# Fitting a nanobody to the helical face of a DUF3791 protein

A helical surface that mixes oily side chains with charged and polar ones poses an awkward problem: a binder has to cover the former without stripping water from the latter and leaving them unpaired. The target here was such a surface on a DUF3791 domain-containing protein from Lentisphaerota, and the binder was a 125-residue nanobody. All structures and binding outcomes below came from computation, not experiment.

Target sequence: MTQEEKKLAFISFCVEEYKTRIGAEGGKVMDFFRRNGVLDYLLENYEVLHSFGANEIIKDIECFLRNRNKSL

Starting nanobody: QVQLQESGGGTVQPGGSLKLSCSAAPEIYSSAKFMGWFRQAPGQEREFVAGIYTSVGSTYYADSVKGRFTISRDNAMNAVYLQMNSVKAEDTAVYYCAALKLPAGRYLPDDYDYWGQGTQVTVSS

A model of the two together, with the target as the first chain:
């Protein structure tokens, strides 16, 4: 897989895990991530974050959002 | 038991250089993904200076130190270093080493999980 394909797969994984955590529709989660800088954050930090387990990634996304006073 | 220990602080002339070291307990170093340096001058809040992801070596710097300070790590020694070059009077502060488990919090002191005791850096002519 190309690096771009790996990053896209990682984004999809994060959206799916977050969707499962809160019981939301994936398209709604994707739009929320896009509007609130989560996608850019995940892409910029791919090299570190893609090695994390699902629980740690979700905790990190929640920390990111909390520091910006955002919630779905 | 000491979790994070800074060393290398002292007095340095403007334009001079100083190297700070931070050694971490093995369990802290292995569990934290990001090691950082903060500084605090009297009457001010702690501010981010520099940080490094210990696994991949990616570095982050405050704009005020970019180009003058370099952070590095030695995973075998569970240590990070801050090379301070071209120091200015404004760099006078207590420098703290800190360890972070959740990267999203890397710029915010309140999000860091472990802190050292601090080491004084004084830039004086």
């Amino acid at each position: 897989m190309t690096q771009e394909e790996k990053k896209l797969a990682f984004i999809s994984f994060c959206v799916e895990e977050y969707k499962t955590r809160i019981g939301a529709e994936g398209g709604k989660v994707m739009d929320f991530f896009r509007r609130n800088g989560v996608l850019d954050y995940l892409l910029e930090n791919y090299e570190v974050l893609h090695s994390f387990g699902a629980n740690e990634i979700i905790k990190d996304i929640e920390c990111f959002l909390r520091n910006r006073n955002k919630s779905l | 038991q000491v979790q994070l220990q800074e060393s290398g602080g002292g007095t340095v002339q403007p334009g001079g250089s100083l190297k700070l070291s931070c050694s971490a307990a093995p369990e802290i170093y292995s569990s934290a993904k990001f090691m950082g340096w903060f500084r605090q001058a009297p009457g001010q809040e702690r501010e981010f200076v520099a940080g490094i992801y210990t696994s991949v070596g990616s570095t982050y710097y405050a704009d005020s130190v970019k180009g003058r300070f370099t952070i590095s790590r030695d995973n075998a020694m569970n240590a990070v270093y801050l090379q301070m070059n071209s120091v200015k009077a404004e760099d006078t502060a207590v420098y703290y080493c800190a360890a972070l488990k959740l990267p999203a919090g890397r710029y915010l002191p309140d999000d860091y999980d472990y802190w050292g005791q601090g080491t004084q850096v004084t830039v004086s002519s």

Numbering runs sequentially along each chain, without an antibody scheme, and every replacement was in the nanobody.

At the start, the binder's CDR3 loop supplied most contacts. L102 lay against the target's K59 and D60, P103 against F52, and A104 against D60, C63 and F64, with backbone hydrogen bonds to Y41 and D60. The binder's R106 and the CDR2 tyrosines Y53 and Y60 hydrogen-bonded to the target's N45. L108 and D111 met the target's N67, while K33 in CDR1 rested on its F52.

## 1. L102I+G105K+L108I

Predicted affinity fell sharply with L102I+G105K+L108I, and no reliable pose emerged. Both isoleucines moved a branch closer to the backbone, while lysine put a long, charged chain where glycine had grazed the target's C63 and N67. Crowding was plausible, but no single replacement could be blamed.

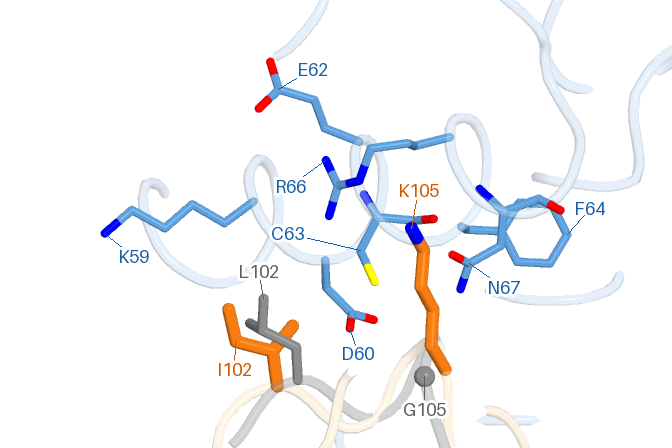
L102I and G105K overlaid on the earlier pose near target K59, D60, C63 and N67, with old side chains gray, new ones orange and target residues blue. Throughout, dashed lines are the polar contacts of just the one model drawn; the text follows the consensus of the predictions, so the two can differ.

## 2. P103S+G105S+R106I

The modelled interface deteriorated badly with P103S+G105S+R106I, leaving the nanobody's position uncertain. The mutant gave up the proline ring against the target's F52, glycine's flexibility, and the arginine that bonded to the target's N45. Any of these could have mattered.

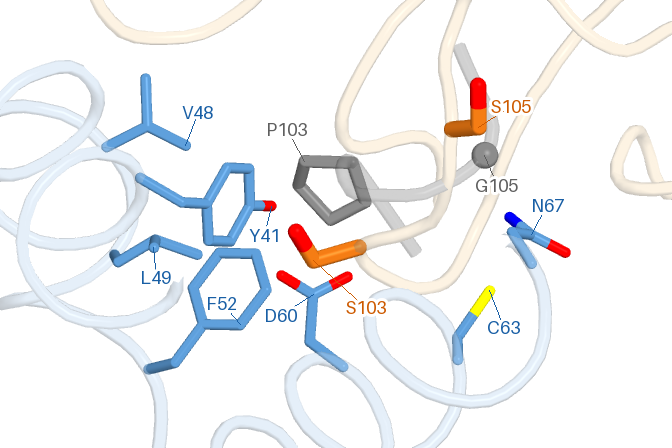
P103S and G105S overlaid on the earlier pose near target F52, C63 and N67.

## 3. Y60W

Y60W was predicted to weaken binding. The CDR2 tyrosine had hydrogen-bonded to the target's N45, whereas tryptophan leaned on its E44 instead. A larger, mostly nonpolar ring probably suited this polar patch less well.

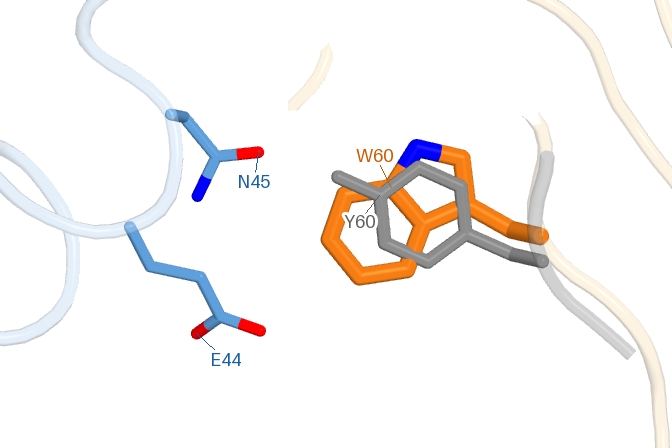
Y60W beside target E44 and N45.

## 4. P103V

The P103V mutant was predicted to bind more weakly. Yet valine reached beyond the target's F52 to Y41, N45, V48 and L49, and its backbone, now carrying the NH that proline lacks, bonded to D60. The binder's L102 also gained the target's C63. These gains did not explain the decline; proline may have been holding CDR3 in a useful shape.

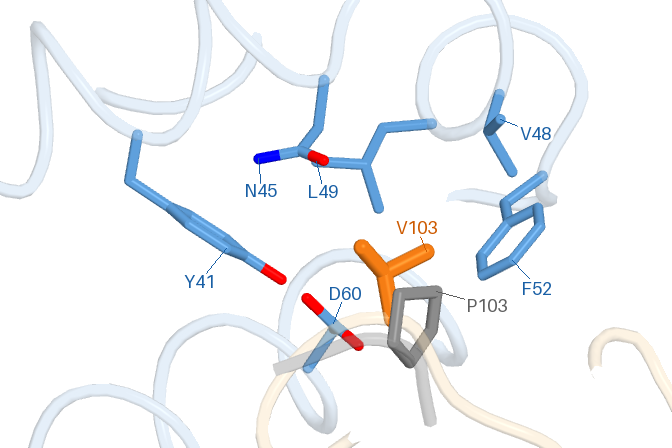
P103V among target Y41, V48, L49, F52 and D60.

## 5. Y53V

Y53V caused a large fall in predicted affinity, with no dependable pose. Tyrosine had covered the target's V48 and hydrogen-bonded to its N45. Valine has neither ring nor hydroxyl, and was probably too short to fill that space.

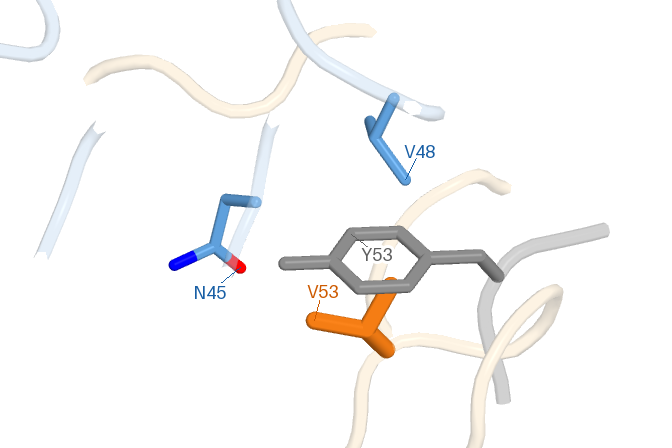
Y53V near target N45 and V48.

## 6. Y53L+R106I+D111P

With Y53L+R106I+D111P, binding was predicted to be far weaker, and the complex could not be placed confidently. Nonpolar residues displaced side chains that had hydrogen-bonded to the target's N45 and N67. Proline may also have strained CDR3, though these effects were inseparable.

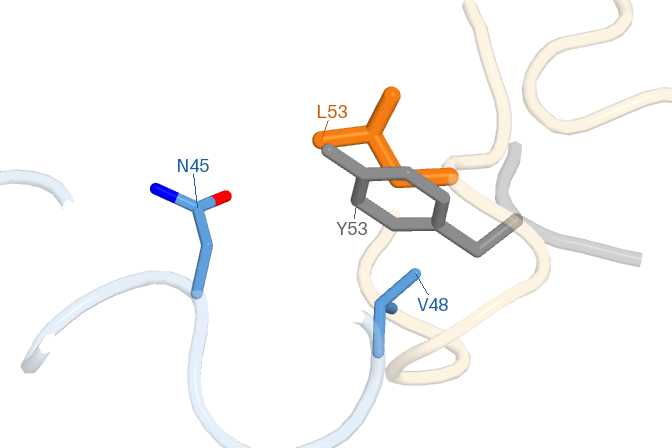
Y53L overlaid on the earlier pose near target N45 and V48.

## 7. V56I+P103L+R106N

V56I+P103L+R106N made the modelled interface much worse, and no clear arrangement survived. The binder's V56 had only skimmed the target's E47 and V48. Losing the proline or shortening the arginine therefore seemed likelier causes, although neither was isolated here.

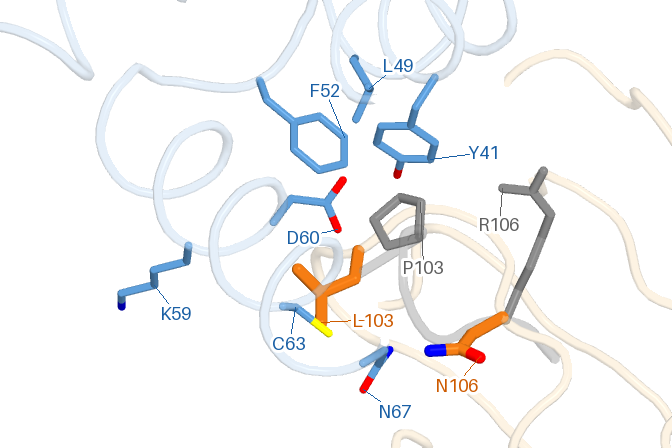
P103L and R106N overlaid on the earlier pose near target Y41, F52 and D60.

## 8. K101D+L108V+D111E

Predicted affinity rose with K101D+L108V+D111E, which became the best design so far. E111 kept aspartate's hydrogen bond to the target's N67, packed against C63 and N67, and formed a salt bridge with R66. Glutamate's extra methylene plausibly supplied the reach.

V108 touched the target's N67 as leucine had, and D101 made no lasting contact where lysine had brushed F52. Elsewhere, the binder's K33 paired with the target's E56, L102 reached C63, and P103 reached L49. The credit belonged to the replacements jointly, and all were carried forward.

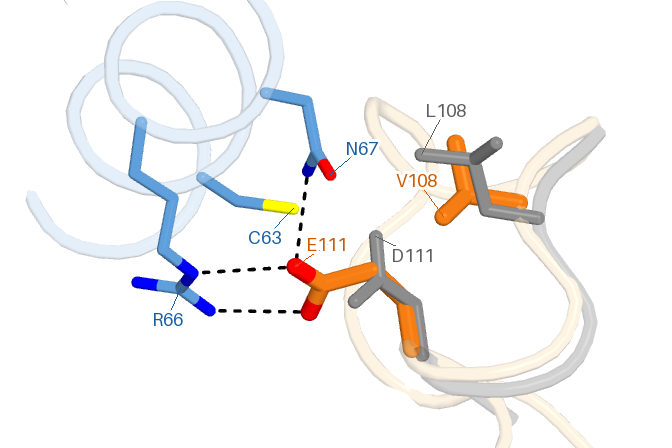
D111E and L108V beside target C63, R66 and N67.

## 9. P103D

P103D was predicted to weaken binding greatly and yielded no trustworthy pose. Proline had nestled against the target's L49 and F52. Besides freeing the backbone, aspartate brought a negative charge to that oily patch, near the target's acidic E56 and D60, which was probably costly.

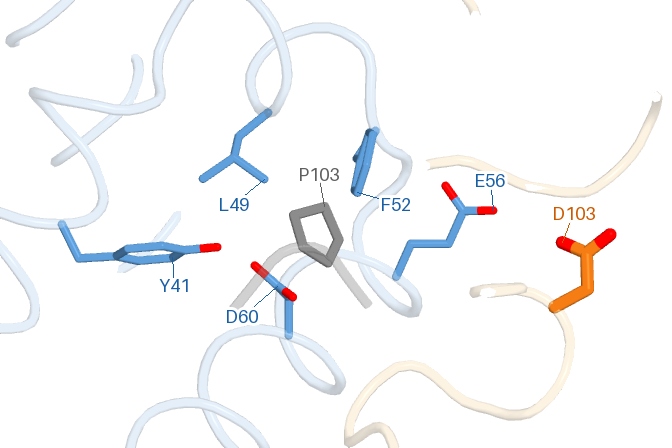
P103D overlaid on the earlier pose near target L49, F52, E56 and D60.

## 10. L102Y

The modelled interface deteriorated severely with L102Y, and the docking became uncertain. Leucine had lain along the target's K59, D60 and C63; even charged residues offer carbon stems for such packing. A longer, rigid ring may not have fitted there.

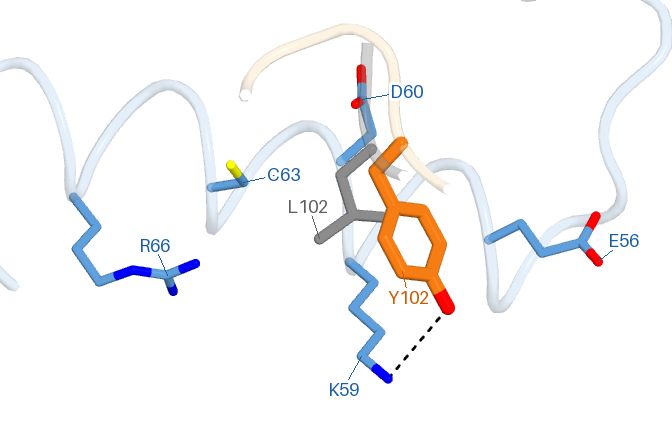
L102Y near target K59, D60 and C63.

## 11. V56F+L102Q+A104M

The V56F+L102Q+A104M mutant was predicted to bind far more weakly, without a settled pose. A104 had been tucked among the target's Y41, D60, C63 and F64, so methionine might have pushed its backbone out of hydrogen-bonding range. The polar glutamine or bulky phenylalanine could also have contributed.

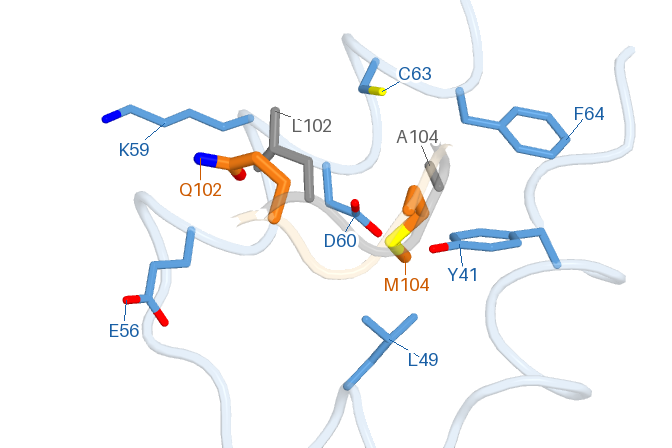
A104M and L102Q overlaid on the earlier pose near target Y41, D60, C63 and F64.

## 12. R106L

On its own, R106L sent predicted affinity steeply down and left no credible pose. Arginine had hydrogen-bonded to the target's N45, which leucine's side chain cannot do. Its length or charge may have mattered too, consistent with the earlier mutants carrying isoleucine or asparagine here.

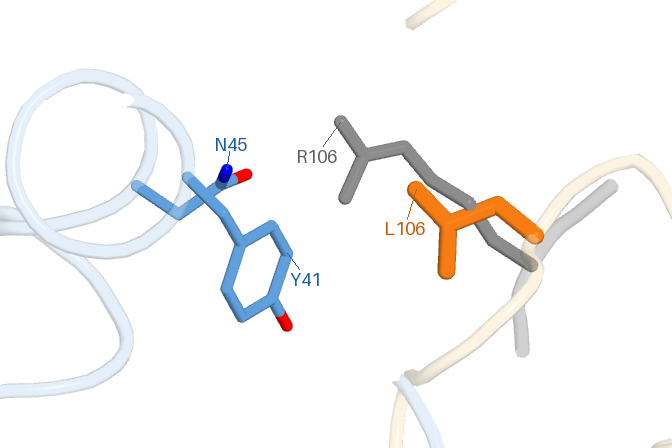
R106L overlaid on the earlier pose near target Y41 and N45.

## 13. V56T+L100A+L102F

V56T+L100A+L102F was predicted to bind much more weakly, and its placement was unreliable. The binder's V56 and L100 had little or no target contact. Another ring at 102, beside the target's K59, D60 and C63, echoed L102Y, though losing L100 might also have unsettled the loop.

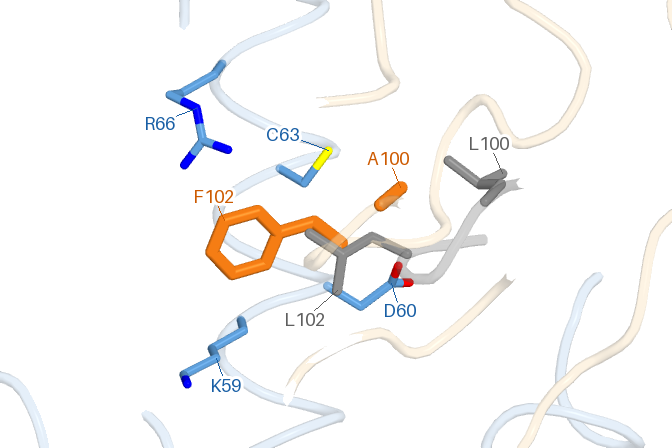
L102F and L100A, with target K59, D60, C63 and R66.

## 14. P103I

Predicted affinity dropped heavily with P103I. Isoleucine kept the target's L49 and F52, added N45 and V48, and bonded through its backbone to D60; the binder's D101 also paired with the target's K59. However, K33 lost its salt bridge to the target's E56, V108 left N67, and E111 lost its hydrogen bond there. Local gains apparently came at the expense of the wider fit.

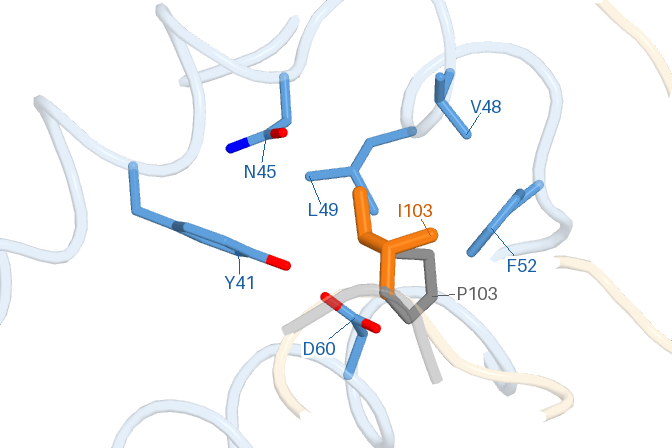
P103I among target N45, V48, L49, F52 and D60.

## 15. K33N+P103A+A104L

A large deterioration of the modelled interface followed K33N+P103A+A104L, with no convincing pose. The mutant removed the lysine that met the target's F52 and E56, gave up the proline ring, and enlarged the closely surrounded alanine. Their separate costs remained unknown.

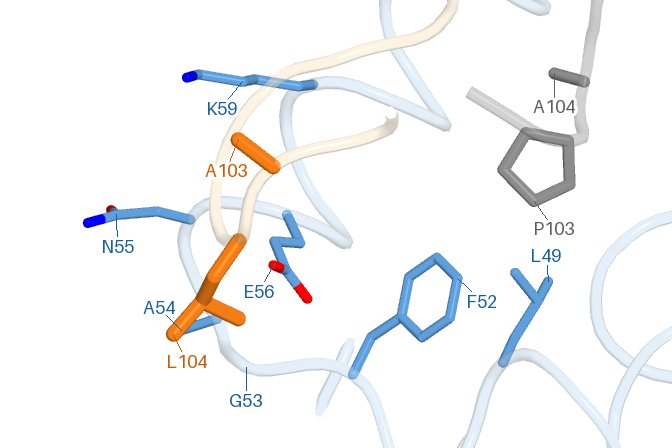
A104L and P103A overlaid on the earlier pose near target L49, F52 and E56.

## 16. R106T+V108Q+E111W

R106T+V108Q+E111W was predicted to weaken binding drastically, leaving the pose unresolved. Threonine lacked arginine's reach toward the target's N45, and tryptophan could not replace glutamate's salt bridge with R66. In that company, the effect of glutamine at 108 could not be read.

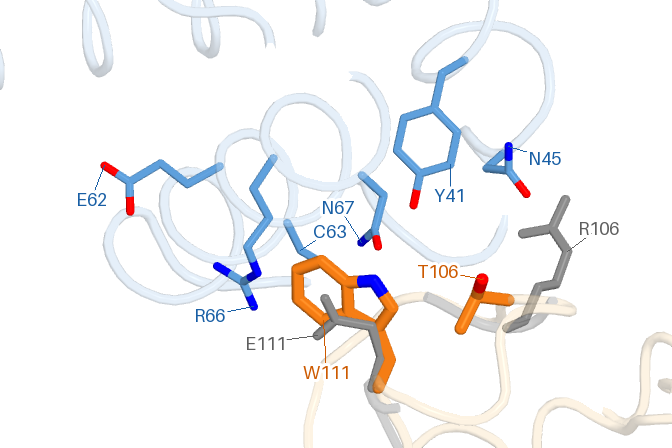
E111W and R106T overlaid on the earlier pose near target N45, R66 and N67.

## 17. V108N

V108N was predicted to strengthen binding and was kept in the best design so far. Valine had merely touched the target's N67; asparagine hydrogen-bonded to it and lay against K70. An amide, able to donate and accept hydrogen bonds, plausibly suited this polar edge.

In CDR2, Y53 bonded to the target's N45, as at the start, and V56 packed against V48. Meanwhile, P103 lost the target's L49 and R106 its bond to N45, so that bond alone was unlikely to explain arginine's value.

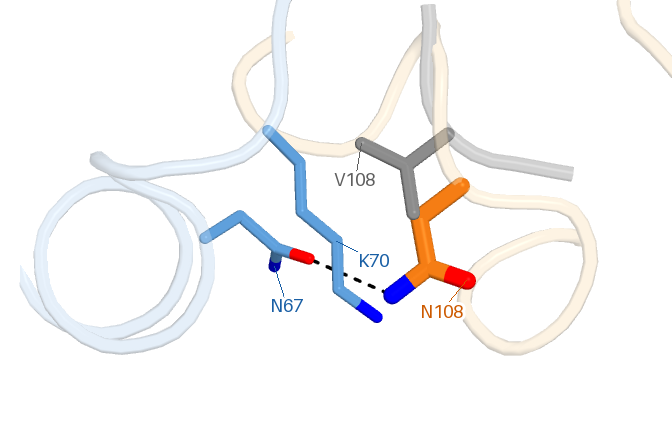
V108N beside target N67 and K70.

## 18. G105A

Adding a methyl group through G105A lowered predicted affinity greatly. Alanine, like glycine, only grazed the target's C63 and N67. The binder's R106 took over the N45 hydrogen bond from Y53, V56 lost the target's V48, and E111 lost C63. These shifts hardly explained so large a fall; the loop may have needed a backbone conformation that favors glycine.

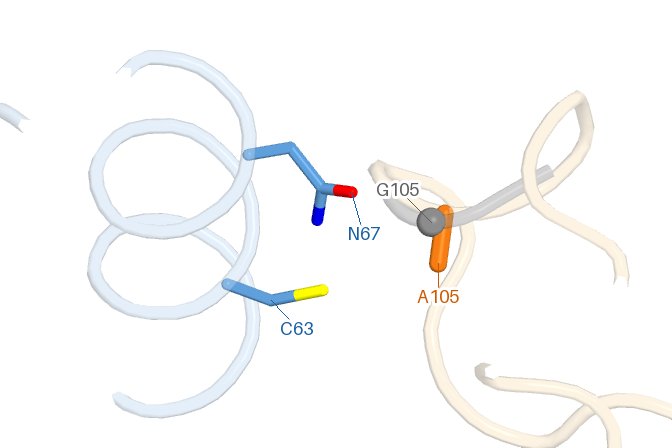
G105A near target C63 and N67.

## 19. Y53F

The modelled interface improved with Y53F, and the replacement was kept. Phenylalanine still covered the target's V48 but lacked the hydroxyl that had bonded to N45. The binder's R106 regained N45 and P103 regained L49, while V56 lost V48 and Y60 lost its bond to N45. Taken with Y53V, this suggested that the ring mattered and the hydroxyl was dispensable.

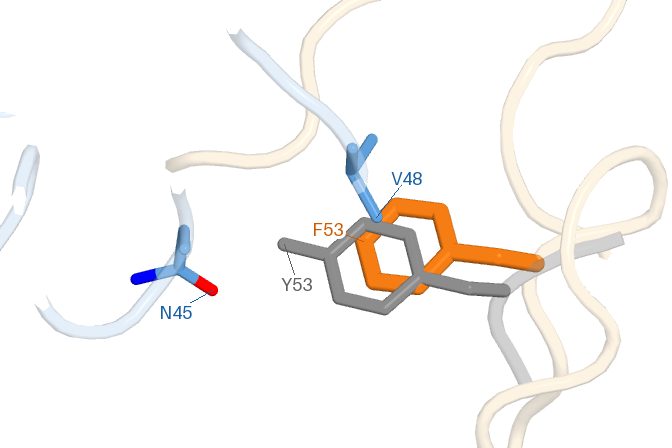
Y53F beside target N45 and V48.

## What the predictions favored

The best design overall carried Y53F+K101D+V108N+D111E relative to its lineage, with position 108 having passed from leucine through valine to asparagine. It had a confidently modelled interface and was predicted to bind far more tightly than the starting nanobody.

Final nanobody: QVQLQESGGGTVQPGGSLKLSCSAAPEIYSSAKFMGWFRQAPGQEREFVAGIFTSVGSTYYADSVKGRFTISRDNAMNAVYLQMNSVKAEDTAVYYCAALDLPAGRYNPDEYDYWGQGTQVTVSS

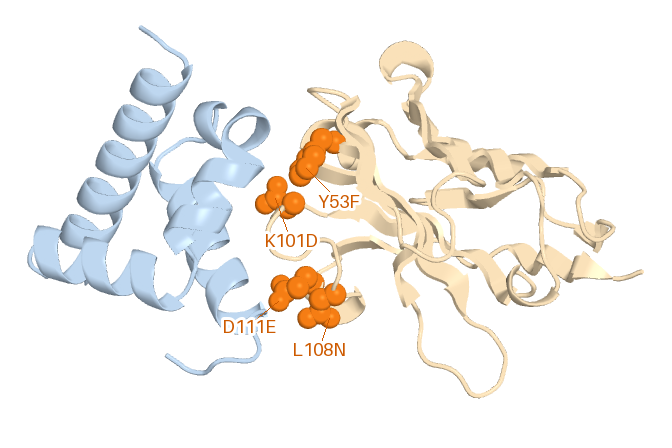
The whole final complex, with the target pale blue, the binder pale orange and side chains that differ from the start as orange spheres.

The predictions favored a compact CDR3 core: leucine at 102 along the target's K59, D60 and C63, proline at 103 against L49 and F52, and glycine at 105. Alanine at 104 placed its backbone against the target's Y41 and D60, although it was never replaced alone.

Around that core, they favored an aromatic ring at binder position 53 over the target's V48, arginine at 106 toward N45, and asparagine at 108 for N67. Glutamate at 111, reaching the target's R66 and N67, and lysine at 33, resting on F52, fitted the pattern without being tested singly.

The changes to avoid were rings at 102, any of the tested substitutes for proline at 103, even a methyl at 105, valine at 53, tryptophan at 60 and shorter, uncharged residues at 106. Overall, the predictions favored preserving the loop's core and matching the polar groups at its edge over adding bulk to gain contacts.